# A nanobody interface on the helical face of LuxU

The site considered here, on the Vibrio phosphorelay protein LuxU, poses a problem of mixed chemistry. Its helices present leucines, isoleucines and phenylalanines next to serines and acidic side chains. A binder must cover the nonpolar surface while finding partners for any polar groups it shields from water.

Target sequence: MELINKNKIAHLAQEIGEENVPILLDIFLSELSAYTQKLADQNLPDKIEYLKDISHALKSSAASFGADKLCAKAVDIDSKGKANCIFDEAEEVAAMRALIEETHRCYCHLMD

Starting nanobody (VHH): EVQLVESGGGLVQAGGSLRLSCVASGITIENQFLAWYRQPPGNERDWVATILTVTIKYADSVKGRFTVSRDNAKNTLYLQMNSLEPEDTATYYCWDLANQIWGQGTLVTVSS

Computed backbone of the complex, before any changes:
């Protein structure tokens, strides 16, 4: 399973034109940054609920941009949330933050 | 089958306002990466605005005049266009990233 599937980016470029890919990717990266900032916020009252919310959104957005590892993690969390599984908050938050940050860095280098 | 259907276009005088609607079927638009594009007569499609979970972005040419929103209950994306200018004349399209599907478009004509 790849961190980033470049074939998805190439397909997107064919659909909307190469010049529009950086625009859409920048929006996705802004979303990822917002997620990590919120997950790191000591004052966020329910990090598990937030984690479930962003995972639901990430299933679609991460898949579309080829962030396959991030997508797989988001699917896992969304499924567990719908099944009312008990989460280890510290472990799950740390794992998602690390994966989002790694994914974000990889796209930044790719756009470089 | 996934479909997007735009409506609300028409003829309006400069300085006027219009609200465009994009009704989705076959998908639920909640937390989806959705965009508005426009195609001026004889020109390429230009990005207008994008909405994701927490991130909303606008092209510089429409910033402050256009507002994107969605109504999850009606499965509808909106584009509120204020202070319209003749250069806003175009066919407006909504687009869904996940399925890479365009609507049919709705024509907006802004007269001077």
């Amino acid at each position: 399973m790849e961190l980033i599937n470049k074939n998805k980016i190439a397909h997107l470029a064919q659909e909307i034109g190469e010049e529009n890919v950086p625009i859409l990717l920048d929006i996705f990266l802004s979303e990822l940054s917002a997620y990590t900032q919120k997950l790191a916020d000591q004052n966020l009252p329910d990090k598990i609920e937030y984690l479930k919310d962003i995972s639901h959104a990430l299933k679609s957005s991460a898949a579309s941009f080829g962030a396959d590892k991030l997508c797989a993690k988001a699917v896992d969390i969304d499924s567990k949330g719908k099944a009312n599984c008990i989460f280890d908050e510290a472990e799950e938050v740390a794992a998602m933050r690390a994966l989002i940050e790694e994914t974000h860095r990889c796209y930044c280098h790719l756009m470089d | 089958e996934v479909q997007l259907v735009e409506s609300g276009g028409g003829l309006v005088q400069a300085g006027g306002s219009l609200r465009l609607s994009c009704v989705a079927s076959g998908i639920t638009i909640e937390n989806q990466f959705l965009a508005w594009y426009r195609q001026p007569p004889g020109n390429e499609r230009d990005w207008v605005a994008t909405i994701l979970t927490v991130t909303i972005k606008y092209a510089d040419s429409v910033k402050g005049r256009f507002t994107v929103s969605r109504d999850n209950a009606k499965n509808t994306l909106y584009l509120q266009m204020n202070s319209l200018e003749p250069e806003d004349t175009a066919t407006y399209y909504c687009w869904d990233l996940a399925n890479q599907i365009w609507g049919q478009g709705t024509l907006v004509t802004v007269s001077s």

Residues are numbered sequentially along each chain, not by an antibody scheme. All structures and binding outcomes below are computed, and none has been measured. Each mutant is compared with the parent sequence, meaning the best design up to that point, and every swap is in the nanobody.

At the outset, the nanobody's Phe33, Trp47, Trp95 and Leu97 cover a nonpolar patch formed by the target's Leu12, Ile16, Ile23, Leu24, Ile27 and Phe65. Beside it, the CDR2 loop hydrogen-bonds to the target's Glu31.

## CDR2 along the acidic helix

The first mutant combines Leu52Phe and Lys57Arg in CDR2 and is predicted to be advantageous. Phe52 keeps the leucine's contact with the target's Glu31 and also reaches Ser61. Arg57 preserves packing on the target's Ile27 and a hydrogen bond to Ser30, but gives up the lysine's salt bridge with Asp26. In CDR3, Leu97 leaves the target's Leu12 for Ser61 and forms a backbone hydrogen bond to Ser64. Broader coverage by the ring may help, although the swaps cannot be credited separately. Both enter the parent sequence.

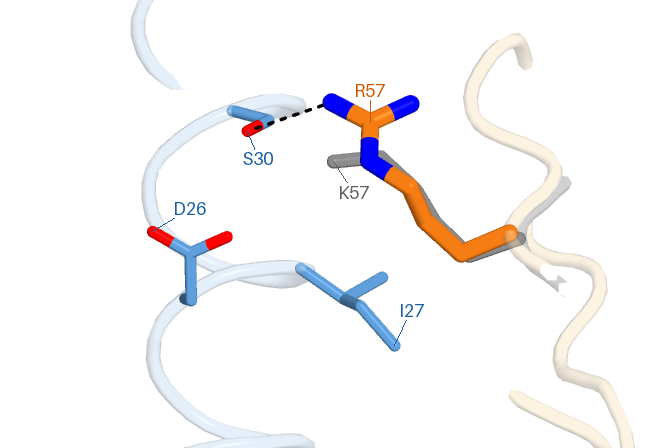
Lys57Arg near the target's Asp26, Ile27 and Ser30, with the old side chain gray, the new one orange and target residues blue. Only one of the repeated predictions is pictured each time, with dashes for its possible hydrogen bonds; a bond that most other predictions lack is treated as absent in the text.

Val54Ile, in the same loop, is predicted to be tolerated. The backbone hydrogen bond to the target's Glu31 persists, and the longer side chain now rests against Glu31 and Ala34. This extra contact brings no evident benefit, so the parent keeps valine.

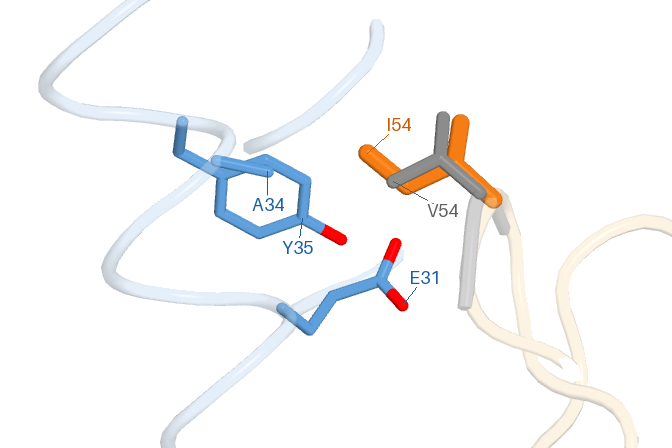
Val54Ile beside the target's Glu31, Ala34 and Tyr35.

## The nonpolar patch around Phe65

In CDR3, Leu97Val is predicted to be damaging. Leucine lies against the target's Ser61, Ser64 and Phe65, with its backbone bonded to Ser64, whereas valine retains only Phe65. The nanobody's Ala98 reaches the target's Ser60, but Gln32 loses its hydrogen bond there. Valine branches close to the backbone and may hinder the loop's approach to Ser64. The swap is dropped.

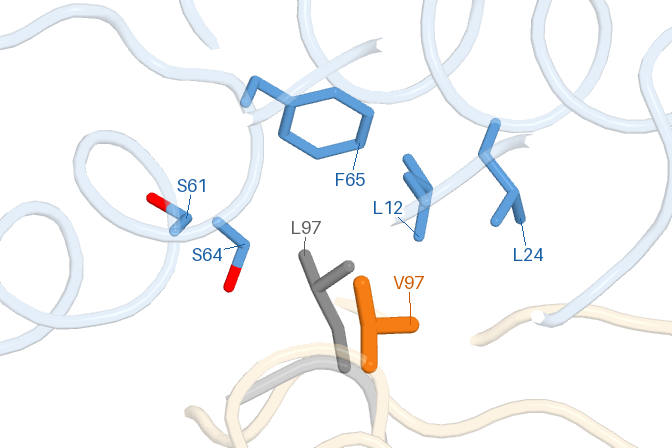
Leu97Val with the target's Leu12, Leu24, Ser61, Ser64 and Phe65.

Pairing Phe33Tyr in CDR1 with the reversion Arg57Lys makes little predicted difference. Tyr33 still covers the target's Leu24 and Ile27 but loses Phe65. Lys57 recovers the salt bridge with the target's Asp26 and loses the bond to Ser30, while framework residues Tyr37 and Trp102 meet the target's Asn20 and Ile16, respectively. Gains and losses may cancel, and the parent stands.

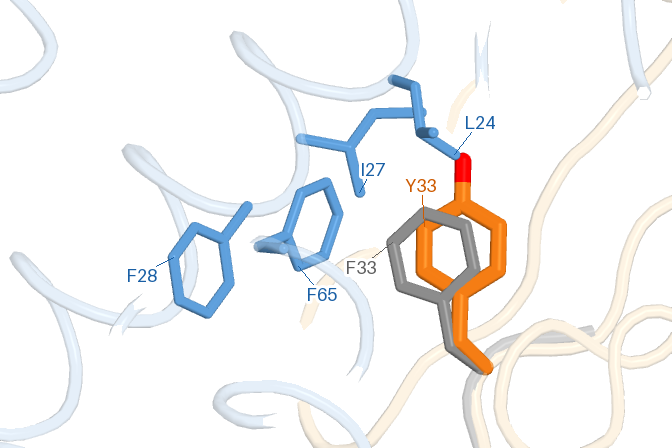
Phe33Tyr among the target's Leu24, Ile27, Phe28 and Phe65.

The model also treats Thr53Ser with Leu97Ala as tolerated. In CDR2, serine reproduces threonine's hydrogen bonds to the target's Glu31 and Tyr35, as its hydroxyl would suggest. Ala97 gives up packing on the target's Ser61 and Ser64 but keeps Phe65 and the backbone bond to Ser64. The nanobody's Ala98 gains contacts with Ser60 and Ser64, and Phe52 reaches the target's Phe28. The pair is not carried forward.

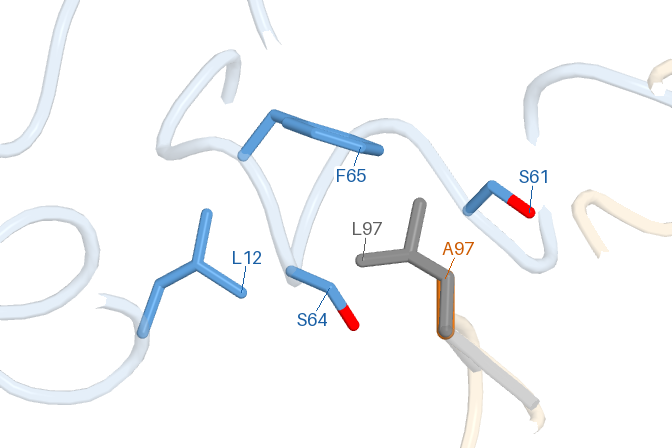
Leu97Ala near the target's Leu12, Ser61, Ser64 and Phe65.

## The surface between Glu31 and Ala57

Asn31Asp in CDR1, together with Phe52Tyr, is predicted to be neutral. Asp31 touches the target's Ala57 just as asparagine does. Tyr52 keeps the ring's contacts, adds packing on Ala57, and hydrogen-bonds to Ser61 and the Ala57 backbone. Such bonds may only repay the cost of removing a hydroxyl from water. Neither swap is kept.

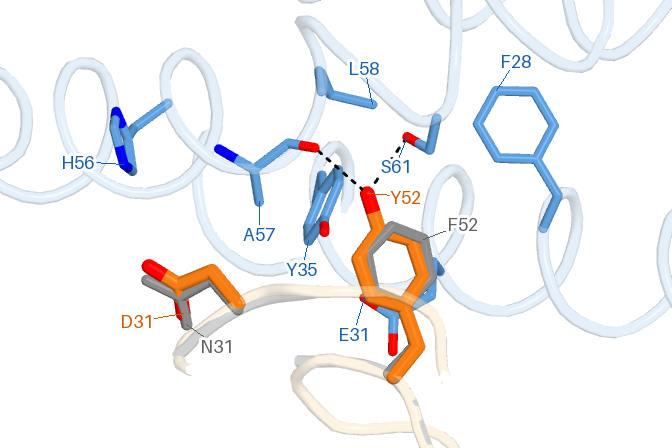
Phe52Tyr and Asn31Asp with the target's Phe28, Glu31, Tyr35, His56, Ala57 and Ser61.

Asn31Lys with Thr53Asn likewise leaves predicted binding about level. Lys31 extends beyond the target's Ala57 to touch His56 and form a salt bridge with Asp53. Asn53 still hydrogen-bonds to the target's Glu31 and Tyr35 and now touches Ala57, but its backbone bond to Glu31 disappears. The new ion pair yields no net gain in this combination, and the parent is unchanged.

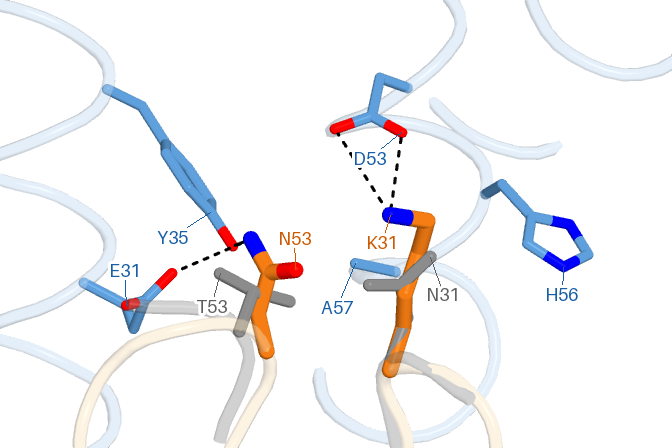
Thr53Asn and Asn31Lys near the target's Glu31, Tyr35, Asp53, His56 and Ala57.

For Thr53Leu, the predicted effect is damaging. Leucine packs against the target's Tyr35 and Ala57 but has no polar group to replace threonine's hydroxyl. The position loses its bonds to Glu31 and Tyr35, and the nanobody's Val54 and Thr55 lose their backbone bonds to Glu31 too. Since serine and asparagine are accepted in the paired mutants, a hydrogen-bonding side chain here probably organizes the loop around the carboxylate. Threonine stays.

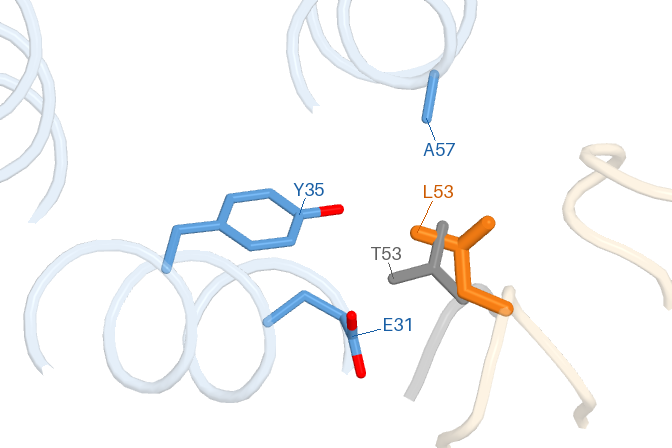
Thr53Leu facing the target's Glu31, Tyr35 and Ala57.

## The serines at the edge of the patch

Leu97Phe is predicted to be severely damaging. The ring packs on the target's Leu12, Ser64 and Phe65, but leucine's contact with Ser61 and its backbone bond to Ser64 are gone. Added bulk may hold CDR3 away from the helix, and the swap is discarded.

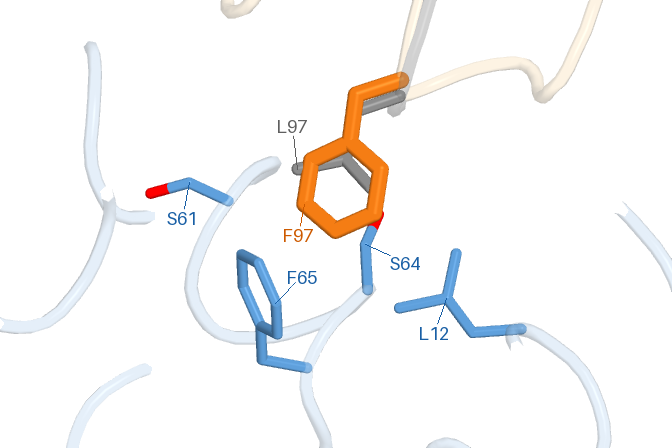
Leu97Phe with the target's Leu12, Ser61, Ser64 and Phe65.

Leu97Ala on its own proves advantageous in the prediction and joins the parent sequence. Alanine sheds the packing on the target's serines yet preserves the Phe65 contact and the Ser64 backbone bond, which valine and phenylalanine both lose. The nanobody's Phe33 and Phe52 now reach the target's Phe28, and Trp47 reaches Leu24. A small side chain may let these aromatic residues settle closer. The earlier neutral pairing therefore suggests that Thr53Ser offsets this benefit, despite its intact hydrogen bonds.

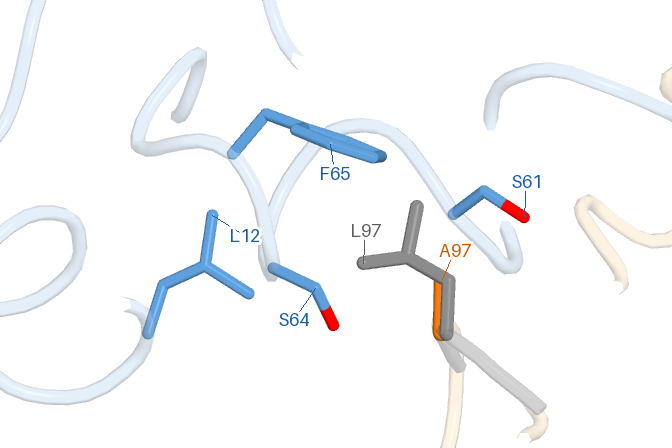
Leu97Ala beside the target's Leu12, Ser61, Ser64 and Phe65.

Shortening a CDR1 side chain through Gln32Asn is predicted to be advantageous. Both amides hydrogen-bond to the target's Ser60, but with asparagine the backbone of neighbouring Phe33 also bonds to Ser61. Removing a methylene plausibly draws the loop inward without sacrificing the original interaction. The parent sequence now carries Asn32.

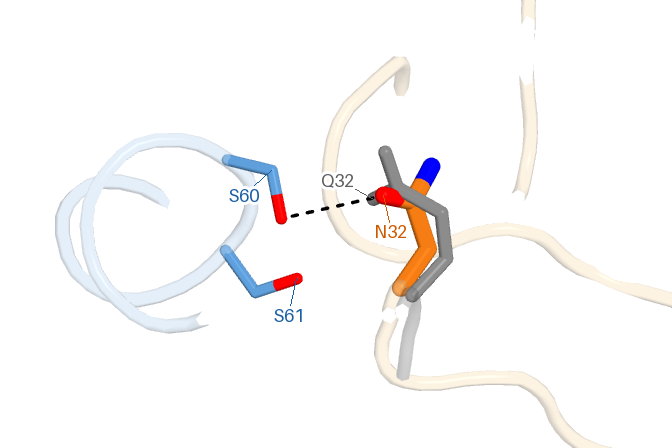
Gln32Asn next to the target's Ser60 and Ser61.

## CDR2 and its coupling to CDR1

Phe52Trp is tolerated, according to the model. The indole covers the same target residues as the phenyl ring: Phe28, Glu31, Ala57 and Ser61. The nanobody's Asn31 shifts from Ala57 to His56 and forms a backbone bond to Ser60. There appears to be room for a larger ring but no reward for it, so Phe52 remains.

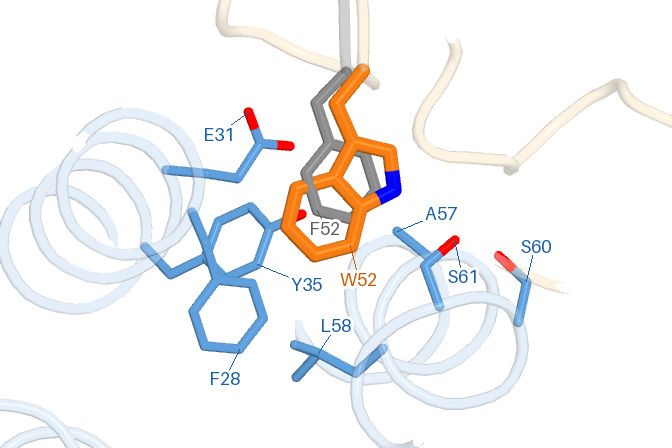
Phe52Trp among the target's Phe28, Glu31, Tyr35, Ala57, Ser60 and Ser61.

The mutant carrying Asn32Ser and Phe52His is predicted to suffer heavy damage. Ser32 only grazes the target's Ser60, where asparagine makes a hydrogen bond. His52 bonds to the target's Glu31 and the Ala57 backbone but loses Phe28. The nanobody's Phe33 also leaves Phe28, and its backbone bond moves from Ser61 to Ser60. Short reach at position 32, greater polarity at 52, or both could be responsible. Neither swap is retained.

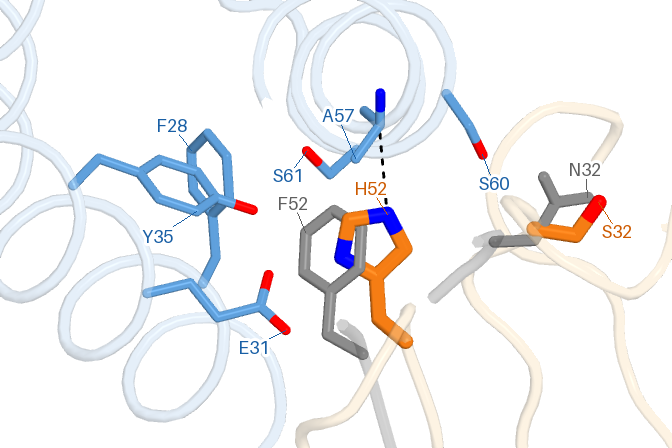
Phe52His and Asn32Ser with the target's Phe28, Glu31, Tyr35, Ala57, Ser60 and Ser61.

Val54Ile with Ile56Thr, both in CDR2, is also strongly damaging in the prediction. Position 54 keeps its backbone bond to the target's Glu31, and position 56 has no persistent target contact in either form. The losses lie elsewhere: the nanobody's Phe33 no longer bonds to Ser61, Thr55 releases the Glu31 backbone, and Ala97 leaves Phe65. The local contacts do not explain this, and the pair is set aside.

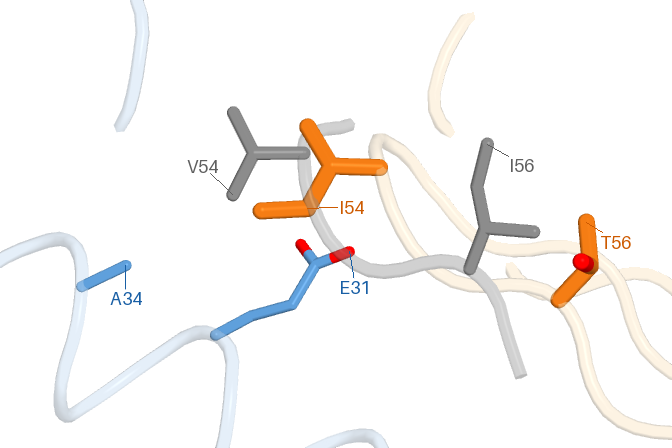
Val54Ile and Ile56Thr, shown with the target's Glu31 and Ala34.

Val54Ile alone now carries a large predicted penalty, so Ile56Thr is not needed to account for the preceding result. Isoleucine keeps the backbone bond and adds packing on the target's Glu31, Ala34 and Tyr35, but CDR1 loses its contact with Ala57 and its bonds to Ser60 and Ser61. The same swap is tolerated before Ala97 and Asn32 are introduced, which suggests that the newer fit leaves less room for adjustment. Valine is retained.

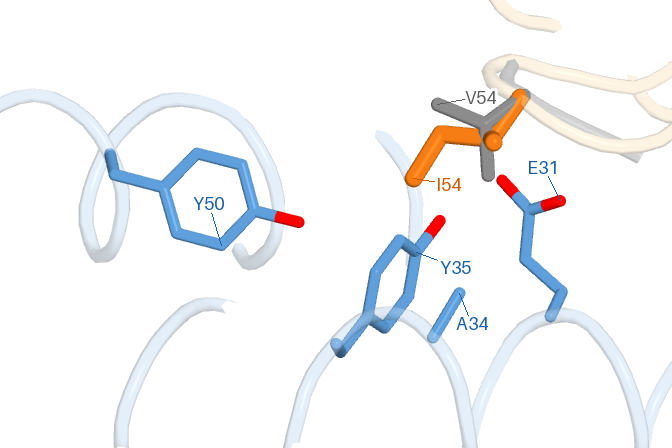
Val54Ile near the target's Glu31, Ala34, Tyr35 and Tyr50.

The model finds Arg57Phe severely damaging. The ring packs on the target's Ile23 and Ile27 but cannot supply arginine's hydrogen bond to Ser30. The nanobody's Phe33 loses Phe28 and Ser61, and Trp47 loses Leu24, although CDR3 gains contact with Ser64. This position probably suits a flexible side chain with a polar tip, as both arginine and lysine have. The parent keeps Arg57.

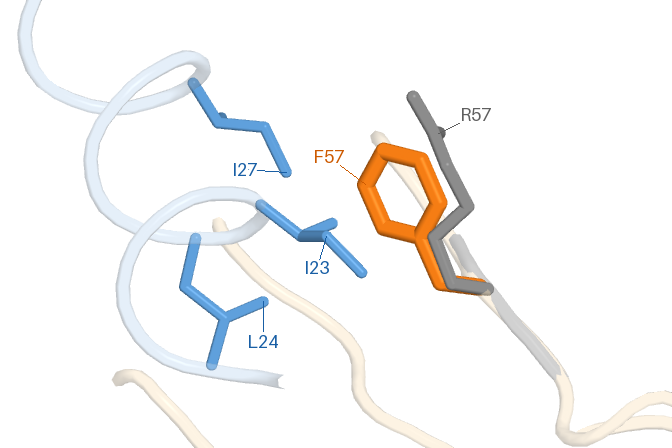
Arg57Phe with the target's Ile23, Leu24 and Ile27, the old binder laid onto the new pose.

Combining Phe52Tyr with Thr55Asn is predicted to be highly damaging. Tyr52 hydrogen-bonds to the target's Tyr35 and Ser61 but leaves Phe28. Thr55 packs on the target's Ile27 and bonds to both the side chain and backbone of Glu31, whereas Asn55 hardly meets that residue. CDR1 again loses its hold on Ala57, Ser60 and Ser61. Losing threonine is a plausible cause, but tyrosine's earlier tolerance, in another background, does not clear it here. Neither swap is adopted.

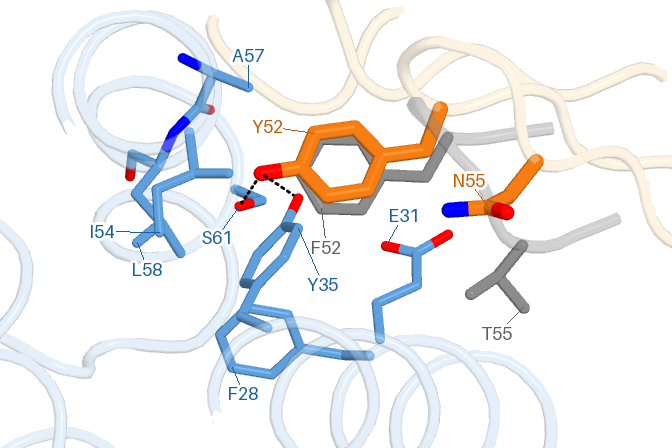
Phe52Tyr and Thr55Asn among the target's Phe28, Glu31, Tyr35, Ala57 and Ser61.

## What the site asks of a binder

The best design carries Gln32Asn, Leu52Phe, Lys57Arg and Leu97Ala. It is predicted to bind far better than the starting nanobody, with a confidently modelled interface.

Final sequence: EVQLVESGGGLVQAGGSLRLSCVASGITIENNFLAWYRQPPGNERDWVATIFTVTIRYADSVKGRFTVSRDNAKNTLYLQMNSLEPEDTATYYCWDAANQIWGQGTLVTVSS

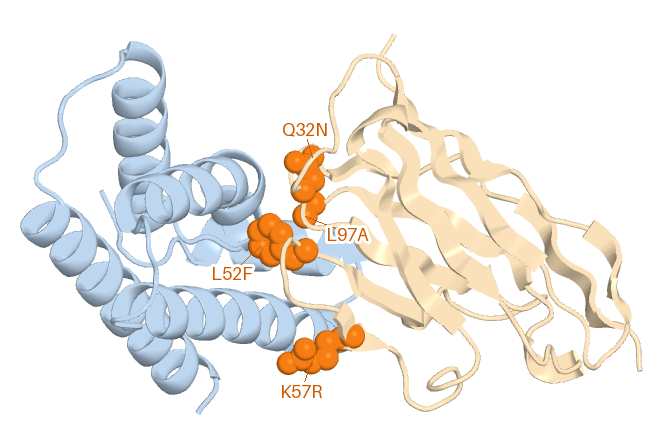
The final complex, with the target pale blue, the nanobody pale orange and side chains that differ from the start as orange spheres.

The predictions favor aromatic cover for the target's nonpolar patch, supplied by the nanobody's Phe33, Trp47 and Trp95, although the tryptophans are never varied. Phe52 extends this cover to the target's Phe28, and tryptophan serves about equally there. At position 97 they favor alanine, which leaves the backbone free to bond to the target's Ser64.

Around the patch, they favor polar groups of the right reach. The nanobody's Thr53 and Thr55, with the backbone of Val54, hold the target's Glu31. Asn32 meets the target's Ser60, the Phe33 backbone meets Ser61, and Arg57 lies across Ile27 to reach Ser30.

The models disfavor valine or phenylalanine at nanobody position 97, leucine at 53, phenylalanine at 57 and, in the final background, isoleucine at 54. Ser32 with His52, and Tyr52 with Asn55, are disfavored as pairs. Above all, the predictions argue against adding local contact at the expense of the hydrogen bonds to the target's Glu31 and its serines.